Researcher: How can an antibody grip a surface where hydrophobic and aromatic side chains on helices lie beside a loop carrying both kinds of charge? It has to cover the nonpolar parts without leaving buried polar groups unpaired. The target is a phage gp6-like head-tail connector protein, and the binder is an antibody Fv.

Target sequence: MRLSEIKPDNLVVFARLGETIDDVADKEVLQPILTAAQQYVLTYTGLDKTAADAHEDLTVAALVLAADMYENRIFSVESRKINPIAASIMNMHSVNLL

Starting design: VH: QVQLQESGPGLVKPSETLSLTCTVSGFSFSFYDDHWVRQAPGKGLEWLGVIDGNGDTLYNTPFTSRLTISVDTSKNQFSLKLSSVTAADTAVYYCARLDLLFDFHWGQGTLVTVSS VL: EIVLTQSPDFQSVTPKEKVTITCRASQSVPRFLHWYQQKPDQSPKLLIKHANQLVSGIPSRFSGSGSGTDFTLTINSLEAEDAATYYCQQLPGRPWTFGQGTKLEIK

Predicted structure:
């Protein structure tokens, strides 16, 4: 699954929030959270959407970040607070620009 | 449109507590971090601390014994208390909010003068 | 603590010229660096978020580049209204820190 193709239904299944999106009482927050997680991956790595879509493990990183945001109702840009699995995946694909 | 506004006394006596409140309006997301930053006259910007969405705080090291940041989510407000102030605490105080879209929204700033 | 060092501290520039301001971080901050403009008696105004993302409403003569530890703010064809102090800020480290500032004046 490509990073750009993630939908709320995918987060519900990945994070075990329910069997379907209709099991999630506050389901309307899922898309904003996914959008933020996708943007975070792009900013962290420096990849554009097309380049990031070539790496399916970045999709896993975004889903991990989104699940953490949903569970904790916070978004953290501090590297020490970032899930270490997501950080490791993003580091493997990061562009080093000078 | 997101707006932040600082409020509180502009003059505080030495050894007393500086107390400010930031009121946020026009914000529709529930995920954010709330910050206090100050700028002494003719000086650069100094980060004081943050309160996150879980109510956890982190203070800049020089302020850990004097600073309290709190939030009232029902009023969309967060507050600063700085105890035992001296003339060195005279500054323009800014509140700011970081949202999920990576936007850092600043208040207009309020001058607080510490003087007898 | 991540120290941000700007260069130069001060620059007097002619309108229409290209201006370059640098920010060096003592530790890597990937792309999580902001640039601000501050005019006298005003709050800081965000120009560039995350190293190179121009904020909506900011003139396209402003641009940012860099990643890791070395960052650049560029003003292509300076306008008189760009006379201000410019700050960089990093996000990953706690405390959040700002550069010492770069003051631009118009000749």
């Amino acid at each position: 699954m490509r990073l750009s193709e993630i939908k709320p239904d995918n987060l519900v299944v990945f994070a075990r929030l329910g069997e379907t999106i209709d099991d999630v009482a506050d389901k309307e927050v899922l898309q904003p959270i996914l959008t933020a997680a996708q943007q975070y991956v792009l900013t962290y790595t420096g990849l554009d959407k097309t380049a990031a879509d070539a790496h399916e493990d970045l999709t896993v990183a975004a889903l991990v970040l989104a699940a953490d945001m949903y569970e904790n109702r916070i978004f953290s840009v501090e590297s020490r607070k970032i899930n270490p699995i997501a950080a490791s995946i993003m580091n493997m694909h990061s562009v080093n620009l000078l | 449109q997101v707006q932040l506004q600082e409020s509180g006394p502009g003059l505080v006596k030495p050894s007393e507590t500086l107390s400010l409140t930031c009121t946020v309006s026009g914000f529709s997301f529930s995920f954010y971090d709330d910050h206090w930053v100050r700028q002494a006259p003719g000086k650069g910007l100094e980060w004081l601390g943050v309160i996150d969405g879980n109510g956890d705080t982190l203070y800049n090291t020089p302020f850990t014994s004097r600073l309290t940041i709190s939030v009232d989510t029902s009023k969309n407000q967060f507050s600063l208390k700085l105890s035992s102030v001296t003339a060195a605490d005279t500054a323009v105080y800014y509140c700011a909010r970081l949202d999920l879209l990576f936007d850092f929204h600043w208040g207009q700033g309020t001058l607080v003068t510490v003087s007898s | 603590e991540i120290v941000l060092t700007q260069s130069p501290d001060f620059q007097s520039v002619t309108p229409k010229e290209k201006v370059t301001i640098t920010c060096r971080a003592s530790q890597s901050v990937p792309r999580f660096l902001h640039w601000y403009q501050q005019k006298p008696d005003q709050s800081p105004k965000l120009l560039i978020k995350h190293a190179n993302q121009l904020v909506s409403g900011i003139p396209s003569r402003f641009s940012g580049s860099g990643s890791g530890t070395d960052f650049t703010l560029t003003i292509n064809s300076l306008e008189a209204e760009d006379a201000a102090t410019y700050y960089c800020q990093q996000l990953p480290g706690r405390p959040w820190t700002f550069g010492q500032g770069t003051k631009l004046e118009i000749k």

Modeller: All the structures and binding effects here are computed predictions, not measurements. Numbering is sequential along each chain, and binder residues are marked VH or VL.

Researcher: What does VL P30R/P92F do, in CDR-L1 and CDR-L3?

Modeller: It is predicted to stabilize the complex and becomes the running best. Both prolines only graze the target, whereas both replacements rest against target Y44, and VL R30 also hydrogen-bonds to target N91. Elsewhere, VL R31 gains a hydrogen bond to the target G46 backbone, VL H50 gains one to target T43, and VH L100 reaches target I33. Larger side chains probably cover the tyrosine better, though neither substitution can be credited alone.

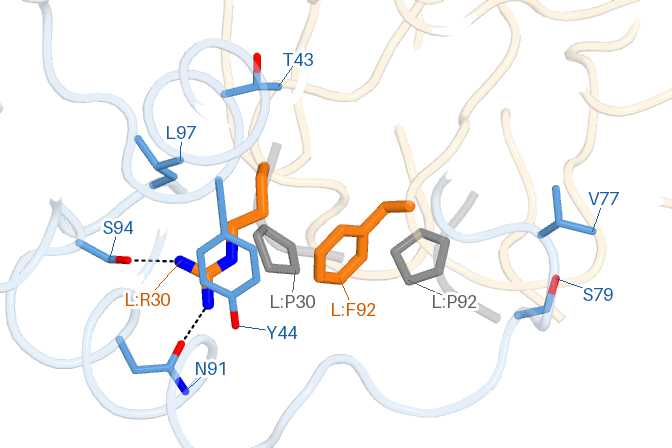
VL P30R/P92F near target Y44, S79 and N91, with old side chains gray, new ones orange and target residues blue. Dashes in these pictures mark polar contacts in a single prediction; a bond that most other predictions lack is treated as absent in the text.

Researcher: What about leucines in those loops, VL F32L/F92L?

Modeller: That is predicted to be severely damaging, so both phenylalanines stay. In the running best, VL F32 lies against target Y40, T43 and Y44, and VL F92 also meets that last tyrosine. The variant cannot be placed reliably on the target. Leucine remains hydrophobic, which suggests that ring size or flatness matters at one or both positions.

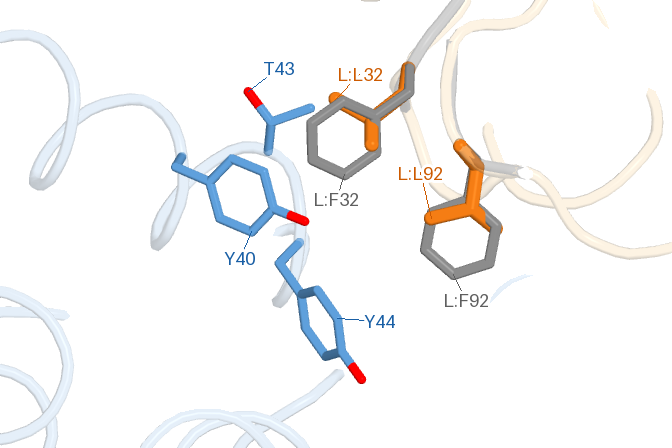
VL F32L/F92L laid onto the earlier design's pose, beside target Y40, T43 and Y44.

Researcher: How does VH D52L in CDR-H2 fare with VL H50L in CDR-L2?

Modeller: The pair is predicted to destabilize the complex greatly and is dropped. Beforehand, VH D52 touches target V77, while VL H50 sits against target Q39 and T43 and hydrogen-bonds to the threonine. No dependable arrangement emerges afterwards. Leucine side chains cannot form hydrogen bonds, so lost polar pairing is a plausible cause.

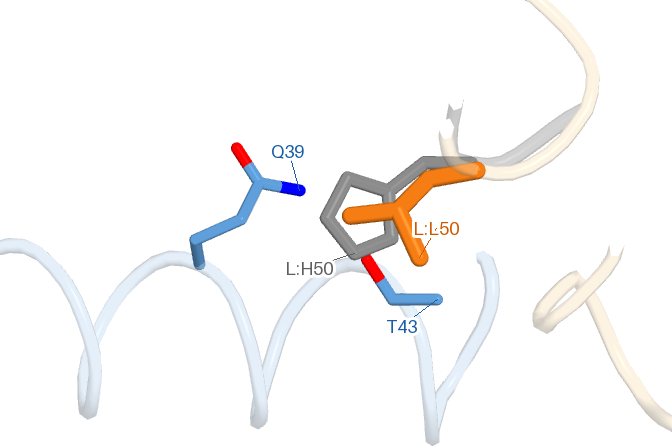
VL H50L superimposed on the earlier design's pose, with target Q39 and T43.

Researcher: And VH L100K in CDR-H3 with VL R31V in CDR-L1?

Modeller: This design is predicted to be highly damaging, leaving the running best unchanged. VH L100 occupies a nonpolar patch formed by target I33, A36 and F75. VL R31 contacts target T43 and G46, with a hydrogen bond to the glycine backbone. The variant's placement is too uncertain to read contacts from. Burying a charged lysine in that patch is likely costly, but the valine may contribute too.

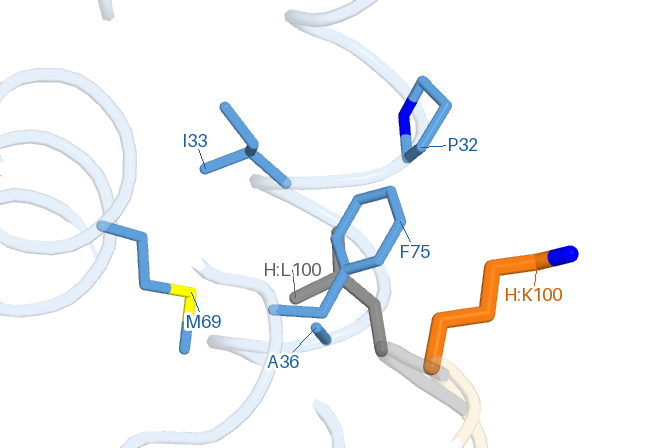
VH L100K among target P32, I33, A36, M69 and F75.

Researcher: What comes of VH I51M/F102M, in CDR-H2 and CDR-H3?

Modeller: Together they are predicted to be advantageous, and both are carried forward. VH I51 only brushes target V77, and its replacement has no lasting contact. At VH 102, phenylalanine meets target F75, whereas methionine meets target Y40. A flexible chain may fit more easily there, but this exchange does not clearly explain the gain.

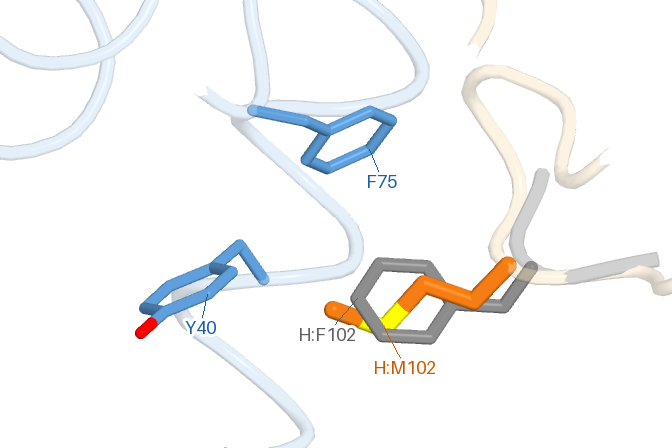
VH F102M with target Y40 and F75.

Researcher: What happens with a charge reversal in CDR-L3, VL R94D?

Modeller: It is predicted to stabilize the complex, giving a new running best. The arginine lies against target F75 and V77 and hydrogen-bonds to the backbone of target F75 and S76. The aspartate instead meets target E78 and R80, forming a salt bridge with R80 that apparently helps outweigh the nearby negative charge of E78.

Other contacts shift as well. VL Q53 gains a hydrogen bond to target Q39, and the VL F92 backbone gains one to target S79. Meanwhile VH D52 lets go of target V77, and VH M102 of target Y40.

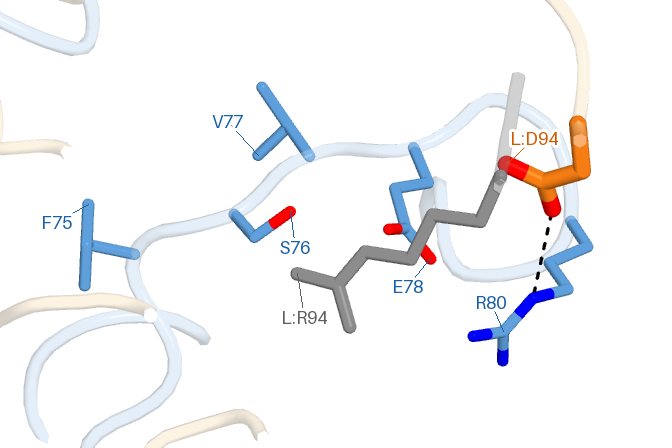
VL R94D beside target F75, S76, V77, E78 and R80.

Researcher: How about VL F92Y/D94W in the same loop?

Modeller: The combination is predicted to be damaging and is not kept. Tyrosine preserves the packing against target Y44 and S79 and the backbone pairing with S79, but loses a further hydrogen bond to that serine. Tryptophan contacts target V77 and hydrogen-bonds to target E78, giving up the salt bridge to target R80. The new contacts seem not to repay those losses.

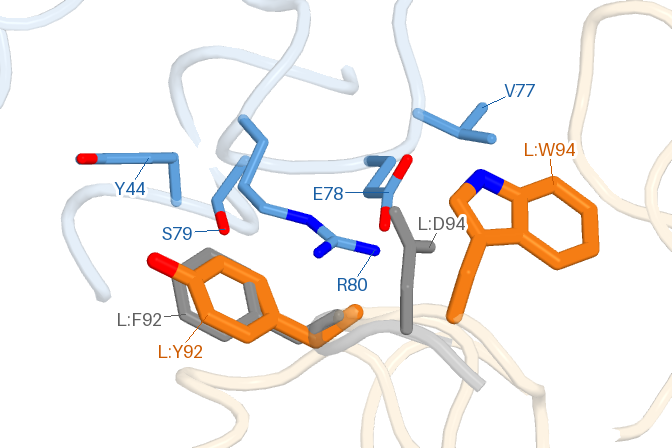
VL F92Y/D94W with target Y44, V77, E78, S79 and R80.

Researcher: What does VL F32A do on its own?

Modeller: It is predicted to destabilize the complex severely, so phenylalanine remains. No trustworthy binding geometry is found, and a methyl group could hardly span target Y40, T43 and Y44 as the ring does. Because this substitution comes alone, it points to VL F32 as an anchor.

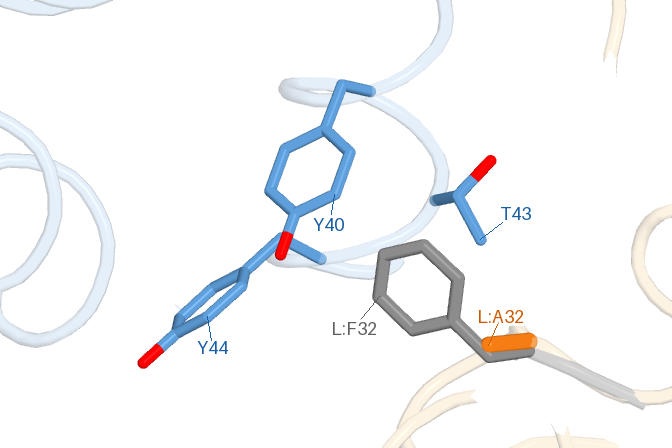
VL F32A laid onto the earlier design's pose, next to target Y40, T43 and Y44.

Researcher: And VH F31M in CDR-H1 with VL S28D in CDR-L1?

Modeller: These are predicted to be tolerated, with no clear gain, so the running best stands. VH F31 contacts target V29, I33 and R73, and methionine keeps the latter two while trading V29 for target M69 and I74. VL S28 only skims target L97, and aspartate finds no steady partner. VL R30 loses a hydrogen bond to target S94. The patch facing VH 31 seems to accept either hydrophobic shape.

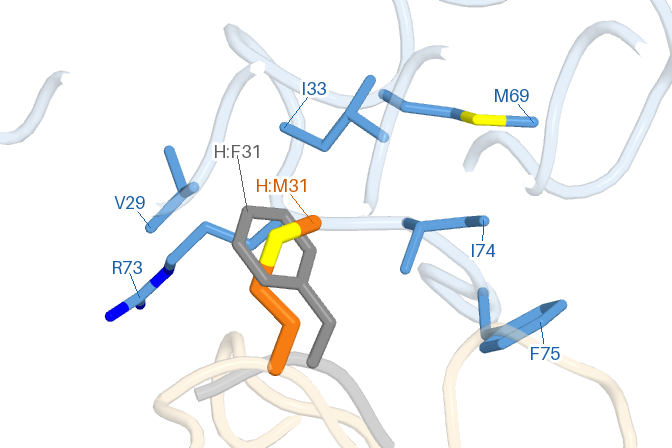
VH F31M among target V29, I33, M69, R73 and I74.

Researcher: What is the effect of VL R30L?

Modeller: Leucine is predicted to be damaging, and arginine stays. The new side chain still covers target Y44 and reaches target N96, but the hydrogen bonds to target N91 and S94 disappear. VL R31 also loses its backbone pairing with target T43, and VL D94 its packing against target R80. This suggests that the arginine's polar tip contributes along with its long stem.

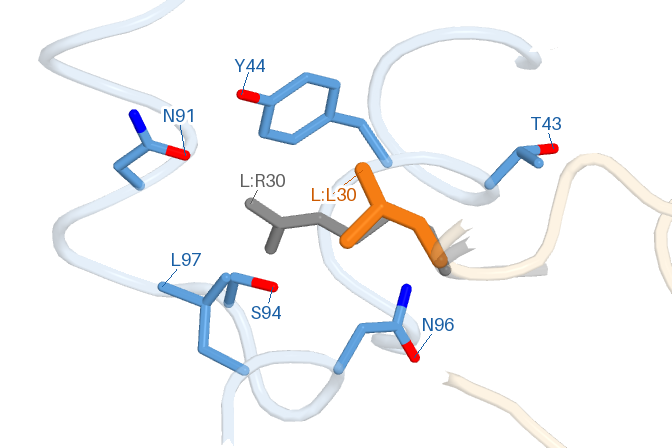
VL R30L near target Y44, N91, S94 and N96.

Researcher: What about VL R30F/D94R?

Modeller: Strong destabilization is predicted, and the design is set aside. It has no credible docked arrangement. Phenylalanine cannot supply the hydrogen bonds to target N91 and S94, and arginine cannot form the salt bridge to target R80. Earlier designs do dock with VL R94, so that residue alone is unlikely to explain so large a drop.

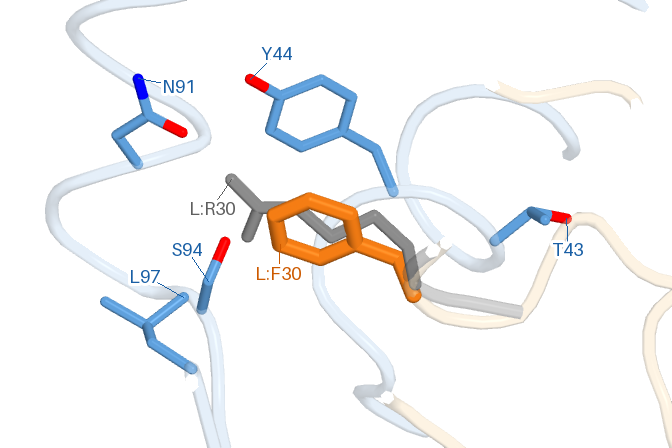
VL R30F superimposed on the earlier design's pose, with target Y44, N91 and S94.

Researcher: How does VL R31K compare with the running best?

Modeller: It is predicted to be tolerated, making little difference, and is not adopted. Lysine retains the packing and backbone hydrogen bond with target T43 but no longer touches target G46, and VL D94 loses its packing against target E78. A bond between backbones needs no particular side-chain tip, which may explain the tolerance.

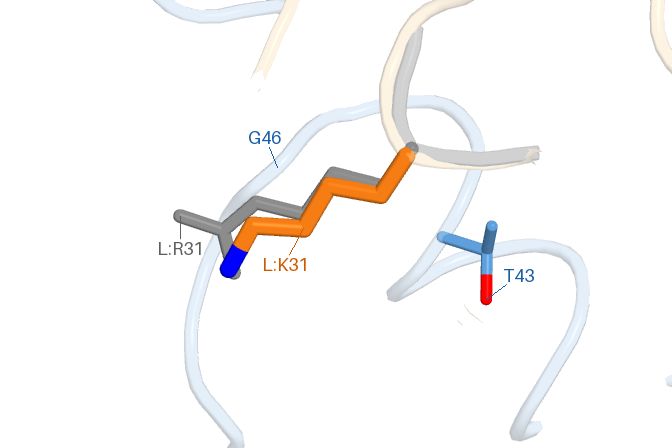
VL R31K beside target T43 and G46.

Researcher: And VH F29M, in CDR-H1?

Modeller: The predicted effect is neutral, so the running best is retained. Phenylalanine rests on target P32, while methionine makes no persistent contact. The packing of VL D94 against target E78 lapses here too. The contact with the proline appears to add little.

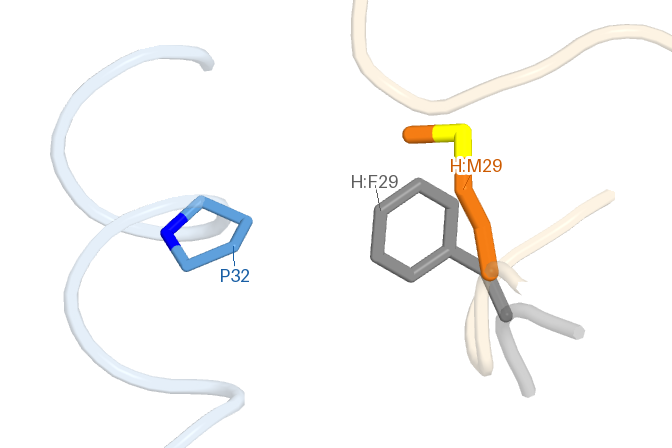
VH F29M with target P32.

Researcher: What follows from VH Y32I/G53D, in CDR-H1 and CDR-H2?

Modeller: They are predicted to destabilize the complex and are left out. VH Y32 has only a glancing contact with target F75, which isoleucine does not sustain, and VH 53 just grazes target R73 either way. These direct contacts explain little. VH L100 does lose target I33, so an indirect shift in the loops is possible.

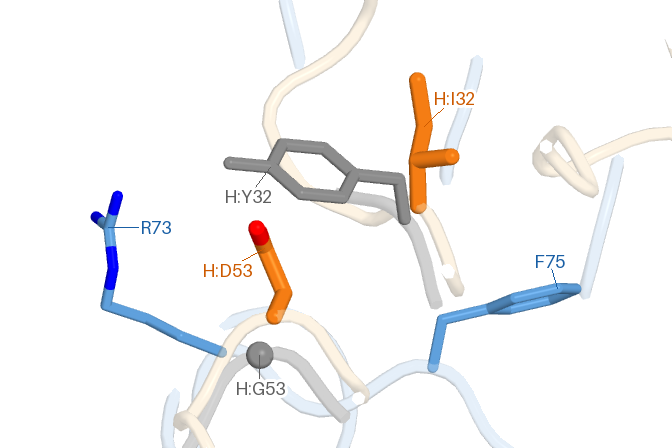
VH Y32I/G53D near target R73 and F75.

Researcher: What does VH V50I do, in CDR-H2?

Modeller: It is predicted to be tolerated without benefit, so valine stays. Both side chains scarcely reach target E78, and the extra carbon seems to find nothing useful to cover. VL D94 again stops packing against that glutamate, at no evident cost.

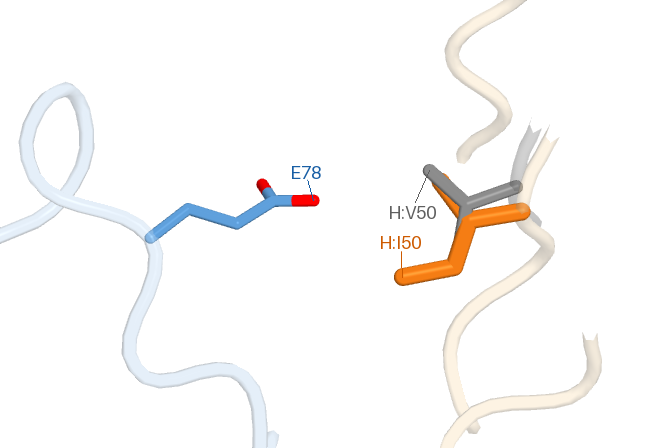
VH V50I beside target E78.

Researcher: Which design ranks highest overall?

Modeller: The one carrying VH I51M/F102M and VL P30R/P92F/R94D. It is predicted to be far more favorable than the start, with moderate confidence in the modelled interface.

Its sequence is: VH: QVQLQESGPGLVKPSETLSLTCTVSGFSFSFYDDHWVRQAPGKGLEWLGVMDGNGDTLYNTPFTSRLTISVDTSKNQFSLKLSSVTAADTAVYYCARLDLLMDFHWGQGTLVTVSS VL: EIVLTQSPDFQSVTPKEKVTITCRASQSVRRFLHWYQQKPDQSPKLLIKHANQLVSGIPSRFSGSGSGTDFTLTINSLEAEDAATYYCQQLFGDPWTFGQGTKLEIK

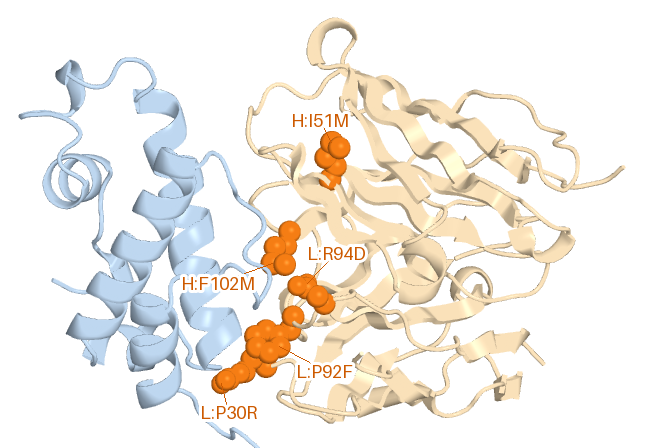
The whole final complex, with the target pale blue, the binder pale orange and side chains that differ from the start as orange spheres.

Researcher: So what does this target want from a binder?

Modeller: The predictions favor aromatic cover around target Y40, T43 and Y44, most clearly from VL F32, with VL F92 alongside. Polar partners border that patch: arginine at VL 30 for target N91 and S94, and histidine at VL 50 for target T43. On the nonpolar surface around target I33, they favor hydrophobic residues such as VH L100 and either phenylalanine or methionine at VH 31. The target loop's basic residues are met by aspartates, with VL D94 pairing with target R80 and, in the final model, VH D52 and D56 with target K81.

Conservative substitutions appear acceptable at VH 29, VH 50 and VL 31. The predictions argue against shrinking VL F32 or making VL 30 hydrophobic. With less certainty, because the evidence comes largely from paired substitutions, they also disfavor a charge at VH 100, leucines at VH 52 and VL 50, a bulky residue in place of VL D94, and VH Y32I/G53D.